The target is a pyridoxamine 5'-phosphate oxidase N-terminal domain-containing protein from Lactobacillales.

Target sequence: MMAKLNQAMKDMIAGELSYISTVDADGNPDVGPKISMRVLDDEHLIYNEMTGGQTQANINNNGKAIVAVANAKALKGFRFGGTAKLYTDGDYFDQAAKWAEGKFPAPKGAGVITIEKIWTLDPGPKAGKIFEE

Starting minibinder sequence: NLWGITNKELIELLENGQKYGLDADEVVNFVLEILAEDYGGDKDFFSAAKEAYKLLDEGEDDKARDLVIKFIKKQ

Modelled complex:
Amino acid sequence: MMAKLNQAMKDMIAGELSYISTVDADGNPDVGPKISMRVLDDEHLIYNEMTGGQTQANINNNGKAIVAVANAKALKGFRFGGTAKLYTDGDYFDQAAKWAEGKFPAPKGAGVITIEKIWTLDPGPKAGKIFEE
Amino acid sequence: NLWGITNKELIELLENGQKYGLDADEVVNFVLEILAEDYGGDKDFFSAAKEAYKLLDEGEDDKARDLVIKFIKKQ
């Protein structure tokens, strides 16, 4: 089941550093920043995979991912949970390569997150709860 | 860059990232992606970034880190 991004979420993703959290087969968590994380469409996020490291290994093993963005001064934040997949060819990969073209080396792959759940950090009774329209 | 991270801070991250529990390739990639905001499209940066990623692919993490530090210090 997918969840849809609204404009506030898109603005946060465009303006803030995204972190992606993944987990290995043994349950060890991993978290790291993904500067290229950006909105692909209302139901997907995409980032350029450059190293093929732990994030890729975890995604290839189980696909579990949460992407978080926050701005403490604005008291705004979101977490986007879902299923991630790494693409090394096809349309998603071509879009990732085009995004880097002329400015940065081509990626090893396109990491695409299909958003299934969204949580808000915004203060109030909805803080930390699954976001619903 | 959009996050206001200085070149001195990037060098410190490259030199000390292991204290934060980060793998060398993660630190090098993070720094290169930040540098791309200021130097994207610059031929010297593109060449340095390509070589750094090649060194990471070959397992030469120390060389990749040192190459990126050297690029930053020339700016």

All structures and binding effects described here are inferred by computation, not observed in experiments.

Q: Is predicted binding lost when the starting binder has isoleucine in place of Leu32, tryptophan in place of Gly41 and leucine in place of Phe45?

A: Yes, predicted binding declines sharply. The binder's Leu32 (helix 2) and Phe45 (helix 3) both rest against target Phe104, while its loop residue Gly41 forms a backbone-to-backbone hydrogen bond with target Lys103. The mutant cannot be placed reliably on the target, and no single substitution can be blamed.

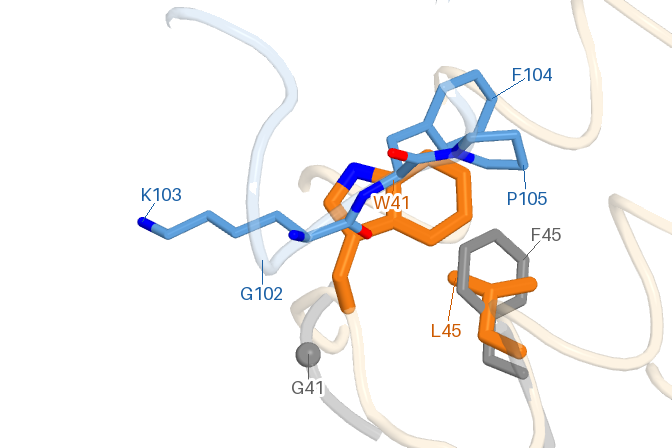
Tryptophan in place of Gly41 and leucine in place of Phe45, overlaid on the earlier pose, with old side chains gray, new ones orange and target residues, including Lys103 and Phe104, blue. Each close-up shows one of several predicted models, with close polar atoms joined by dashes; the text counts only contacts that most of the models share.

Q: With aspartate in place of Gly40, is the binder predicted to bind more tightly than the running best, still the starting design?

A: No; predicted binding is far weaker. The binder's Gly40 lies in a loop and only grazes target Lys103. A salt bridge might seem within reach, but no dependable complex emerges. The loop may need glycine's backbone freedom.

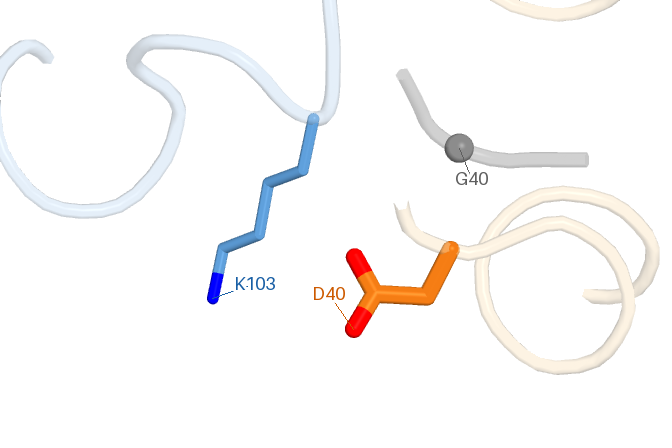
Aspartate in place of Gly40, with target Lys103.

Q: Will aspartate in place of Glu26, leucine in place of Asn29 and asparagine in place of Phe46 let the modelled binder engage more strongly?

A: No, much less strongly in the model. On binder helix 2, Glu26 sits near the like-charged target Asp30, and Asn29 meets target Met50 and Thr51. On helix 3, Phe46 covers target Phe104 and Pro105. Polar asparagine may suit that nonpolar patch poorly, though the mutant's placement is too uncertain to tell.

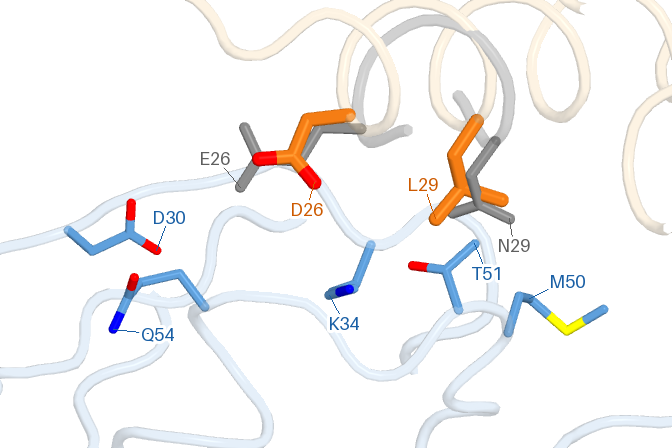
Leucine in place of Asn29 and aspartate in place of Glu26, with target Asp30, Met50 and Thr51.

Q: True or false: the mutant with glutamate in place of Gly40 is predicted to bind less tightly than the running best.

A: True, it is predicted to bind less tightly, though the drop is smaller than with aspartate. Where glycine skims target Lys103, glutamate yields no trustworthy arrangement. Either the negative charge or the loss of glycine could be responsible.

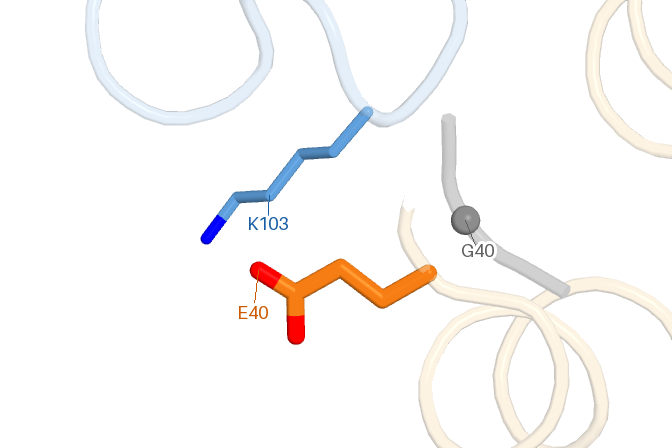
Glutamate in place of Gly40, with target Lys103.

Q: What do glutamate in place of Asn29, leucine in place of Glu33 and arginine in place of Ala49 do to the binder's predicted affinity?

A: They lower it greatly. In the running best, binder Asn29 touches target Met50 and Thr51, binder Glu33 (helix 2) lies against target Ile35 and Phe104, and binder Ala49 (helix 3) meets target Pro105. Arginine may be too large for alanine's space, but the mutant has no settled binding mode to check this against.

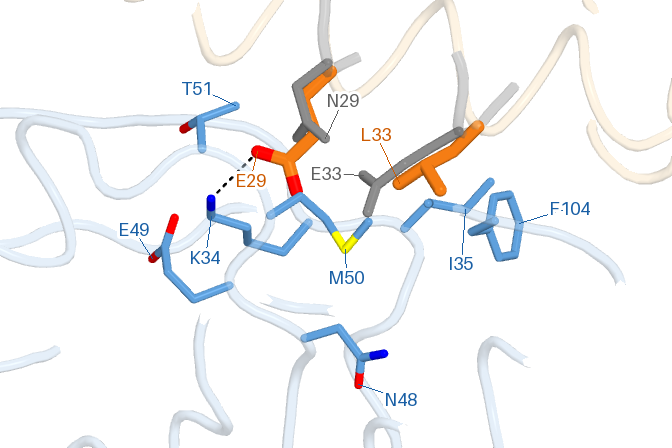
Leucine in place of Glu33 and glutamate in place of Asn29, with target Ile35, Met50, Thr51 and Phe104.

Q: Is predicted binding lost with tyrosine in place of Asn29, aspartate in place of Glu33 and proline in place of Phe46?

A: Yes, predicted binding falls steeply, and the new contacts are uncertain. Aspartate has less reach than binder Glu33 toward target Ile35 and Phe104. Proline removes a ring from beside target Pro105 and may distort helix 3, while tyrosine adds bulk near target Thr51. Any of these could contribute.

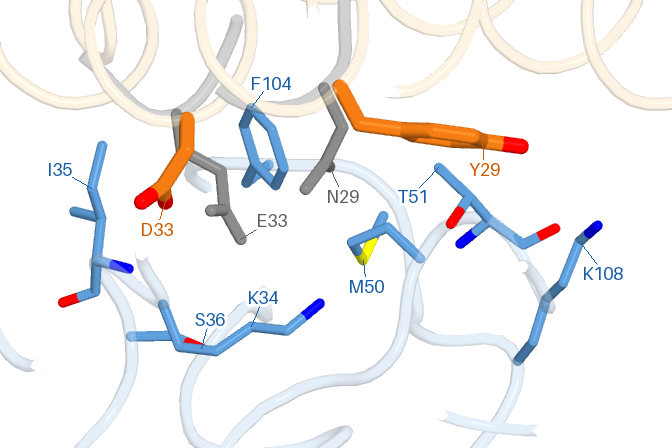
Aspartate in place of Glu33 and tyrosine in place of Asn29, overlaid on the earlier pose, with target Ile35, Met50, Thr51 and Phe104.

Q: With methionine in place of Glu37, is the binder expected to bind more tightly than the running best?

A: Yes, it is expected to bind more tightly, and this mutant becomes the running best. Both residues at this helix 2 position only brush target Ile35. Elsewhere, binder Trp3 gains a hydrogen bond to the backbone of target Gly15, while binder Asp25 and Asn29 lose touch with target Thr51 and Met50, respectively. Removing a charge beside a nonpolar side chain may be what helps.

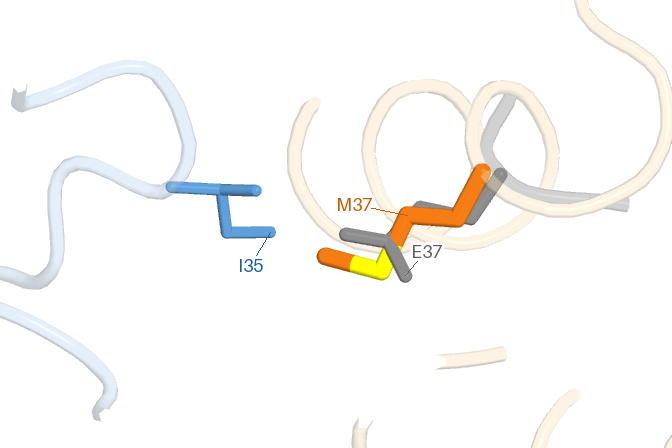
Methionine in place of Glu37, with target Ile35.

Q: Will leucine in place of Glu33, tryptophan in place of Ile34 and glycine in place of Phe45 let the modelled binder engage more strongly?

A: No, far less strongly in the model, which finds no reliable fit. Binder Glu33 and Ile34 both contact target Ile35, where tryptophan may be too bulky. Glycine removes the ring that meets target Phe104 and may loosen helix 3. These effects cannot be separated.

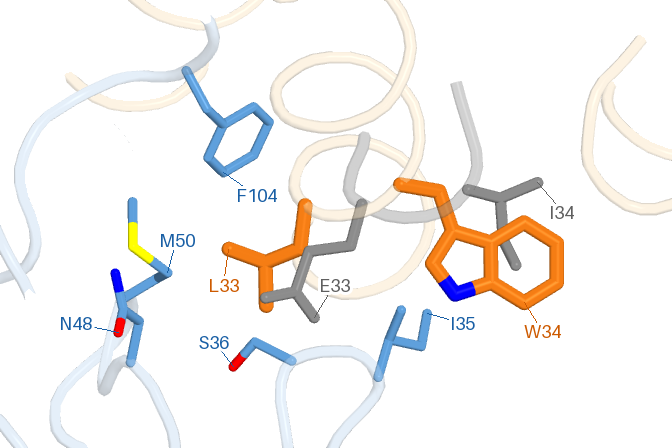
Leucine in place of Glu33 and tryptophan in place of Ile34, overlaid on the earlier pose, with target Ile35 and Phe104.

Q: True or false: the mutant with isoleucine in place of Phe46 is predicted to bind less tightly than the running best.

A: False; it is predicted to bind more tightly, and Ile46 joins Met37 in the running best. Phenylalanine lies against target Phe104 and Pro105, whereas isoleucine leans on target Lys103. Binder Phe30 also loses contact with target Leu17. The smaller hydrophobic side chain may fit this target loop better, perhaps along lysine's hydrocarbon stem.

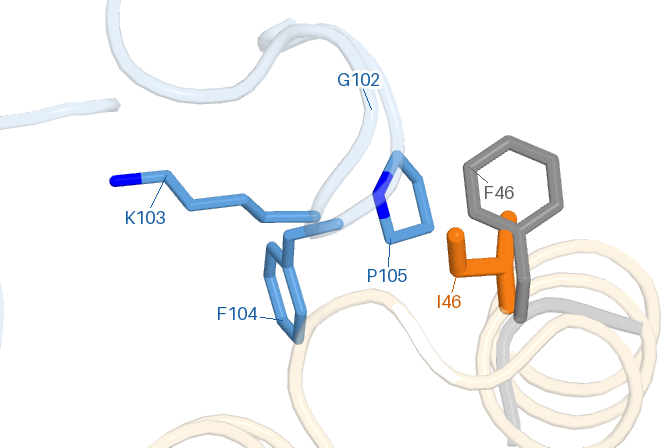
Isoleucine in place of Phe46, with target Lys103, Phe104 and Pro105.

Q: What does aspartate in place of Gly40 do to predicted affinity now that the binder carries Met37 and Ile46?

A: It again lowers it greatly. Like glycine, aspartate hardly reaches target Lys103. Binder Ile46 picks up target Gly102, but binder Leu2 leaves target Gly15, and the backbone hydrogen bond between binder Gly41 and target Lys103 disappears. This suggests that Gly40 lets the loop take the shape that bond requires.

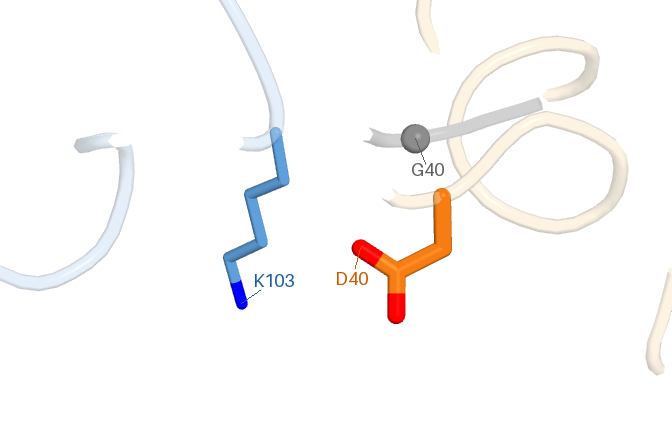
Aspartate in place of Gly40, shown with target Lys103.

Q: Is predicted binding lost with leucine in place of Ile34?

A: No, it is preserved at about the same level, and the running best keeps Ile34. Both isomers sit against target Ile35 from helix 2. Binder Trp3 loses its own contact with that residue, at no evident net cost.

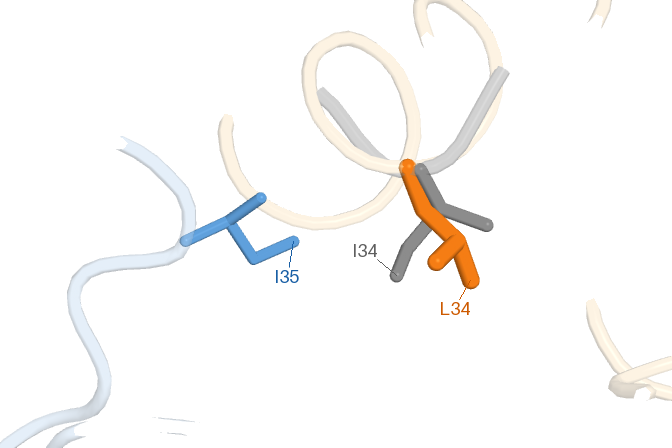
Leucine in place of Ile34, with target Ile35.

Q: With aspartate in place of Glu33, isoleucine in place of Met37 and asparagine in place of Ile46, is the binder predicted to bind more tightly than the running best?

A: No; predicted binding is much weaker, with no convincing docked arrangement. Shortening binder Glu33 could withdraw it from target Ile35 and Phe104, and asparagine could forfeit the packing against target Lys103. The role of position 37, at the fringe of target Ile35, is unresolved.

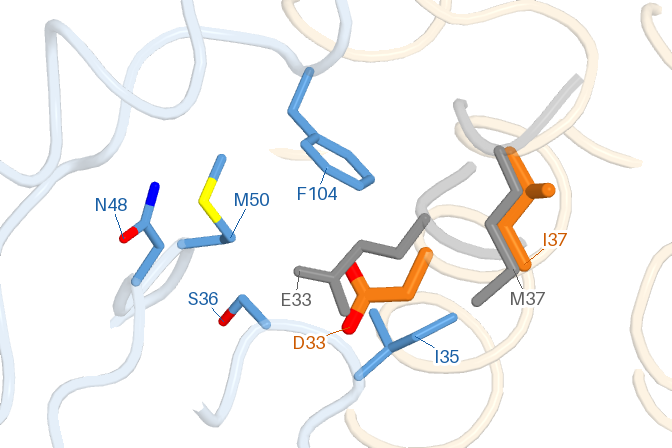
Aspartate in place of Glu33 and isoleucine in place of Met37, with target Ile35 and Phe104.

Q: Will isoleucine in place of Phe30, lysine in place of Glu33 and arginine in place of Met37 let the modelled binder engage more strongly?

A: No, the predicted grip is far weaker. All three original residues face target Ile35 from helix 2, and binder Phe30 also covers target Pro33. Losing a ring and adding positive charges plausibly suits this nonpolar surface badly, although the mutant's own contacts cannot be trusted.

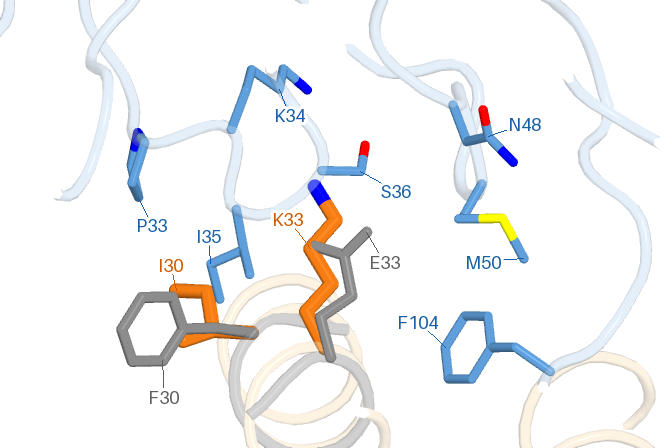
Lysine in place of Glu33 and isoleucine in place of Phe30, overlaid on the earlier pose, with target Pro33, Ile35 and Phe104.

Q: True or false: the mutant with alanine in place of Gly41 is predicted to bind less tightly than the running best.

A: True, it is predicted to bind far less tightly and has no well-defined position on the target. Alanine retains the backbone groups with which binder Gly41 bonds to target Lys103. Its extra methyl group may therefore clash, or disfavor a turn that glycine adopts easily.

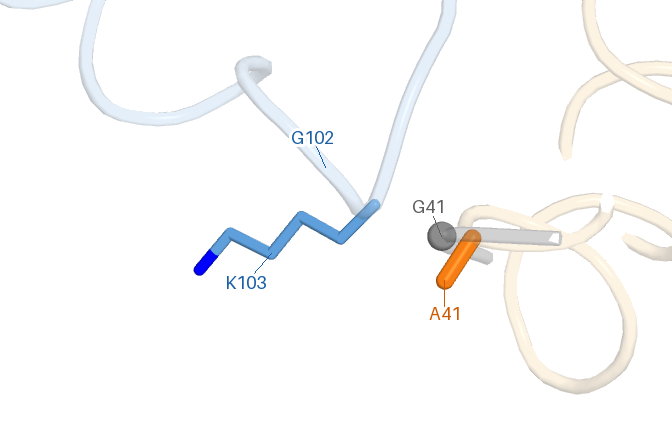
Alanine in place of Gly41, with target Gly102 and Lys103.

Q: What do lysine in place of Gln18, leucine in place of Ile34 and glutamate in place of Lys50 do to the binder's predicted affinity?

A: They raise it, and all three enter the running best. Binder position 18, on helix 1, has no lasting target contact either way. Position 34 still meets target Ile35, position 50 on helix 3 still meets target Pro105, and binder Phe30 regains target Leu17. Leu34 alone is neutral, so the gain probably involves the other substitutions or the combination. Glutamate might better complement a target segment bearing Lys103 and Lys108, but no new salt bridge appears.

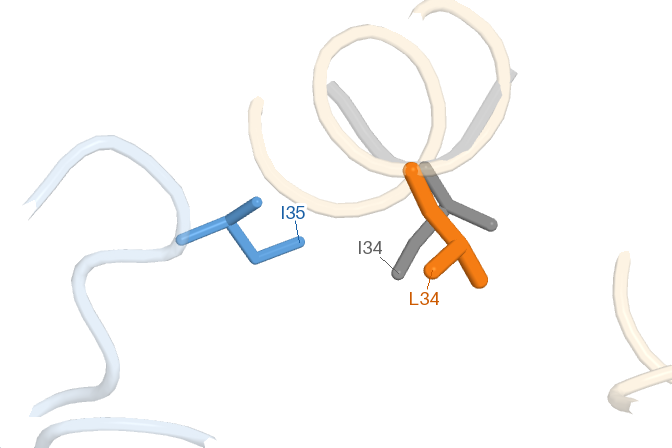
Leucine in place of Ile34, shown with target Ile35.

Q: Is predicted binding lost with tryptophan in place of Met37?

A: Yes, predicted binding declines, so Met37 stays. Methionine lightly touches target Ile35, whereas tryptophan keeps no consistent contact. The rigid ring may be unable to settle where a flexible chain can.

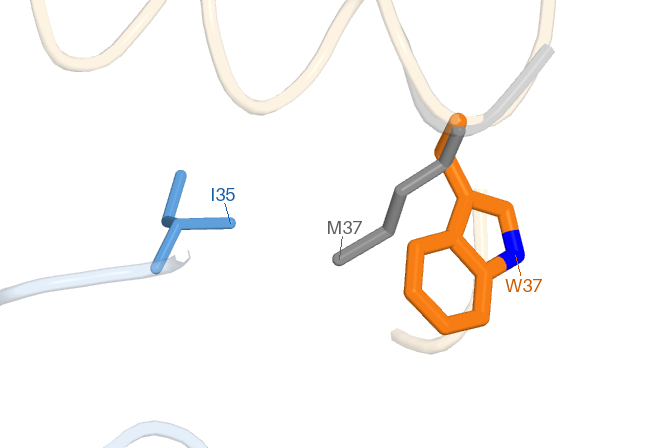
Tryptophan in place of Met37, with target Ile35.

Q: With phenylalanine in place of Glu50, is the binder expected to bind more tightly than the running best?

A: No; binding is expected to be far weaker. Lysine and glutamate both lie against target Pro105 here, but phenylalanine leaves the complex ill-defined. Although aromatic rings often stack well on proline, this site seems to prefer a flexible, polar-tipped side chain.

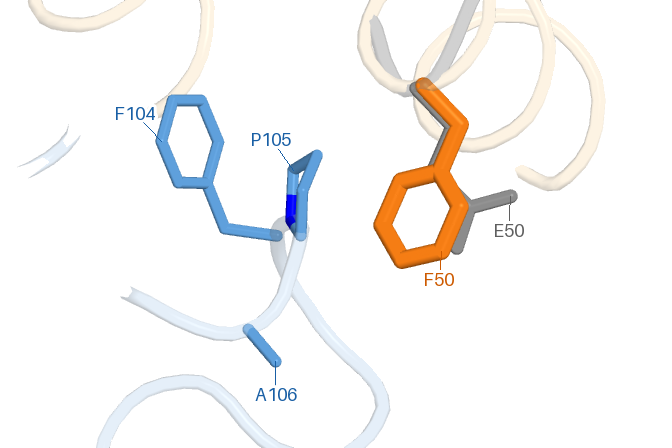
Phenylalanine in place of Glu50, overlaid on the earlier pose, with target Phe104, Pro105 and Ala106.

The best design overall carries Lys18, Leu34, Met37, Ile46 and Glu50, and is predicted to bind far better than the starting binder.

Final sequence: NLWGITNKELIELLENGKKYGLDADEVVNFVLELLAMDYGGDKDFISAAEEAYKLLDEGEDDKARDLVIKFIKKQ

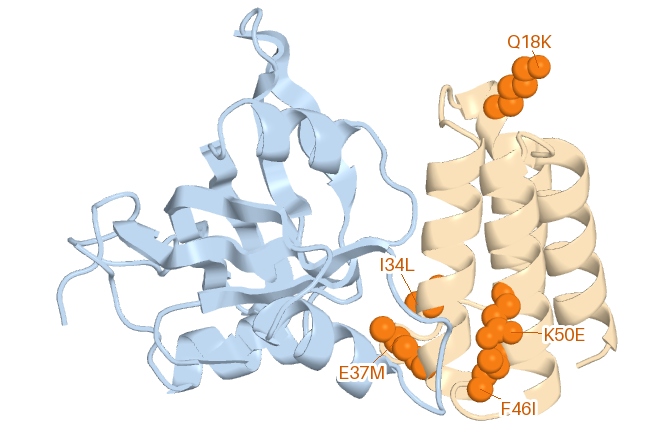
The final complex, with the target pale blue, the binder pale orange and side chains that differ from the start as orange spheres.

The predictions favor a binder that covers two largely nonpolar patches. Around target Phe104 and Pro105, they favor the binder's hydrophobic Leu32, Phe45 and Tyr53, small Ala36 and Ala49, and flexible Glu50, with aliphatic Ile46 against target Lys103. Around target Ile35, they favor the binder's aromatic Phe30, leucine or isoleucine at 34, and methionine over glutamate or tryptophan at 37. Binder Glu33 spans both patches. At the edges, binder Trp3 hydrogen-bonds to target Gly15 and binder Asp57 forms a salt bridge with target Lys108. Many of these positions are never varied alone, so their roles rest mainly on modelled contacts.

The predictions also favor glycine at binder positions 40 and 41, apparently to preserve the backbone hydrogen bond to target Lys103. They disfavor acidic residues at 40, even alanine at 41, phenylalanine at 50, and the tested combinations that replace Glu33 or Phe45 or put asparagine or proline at 46.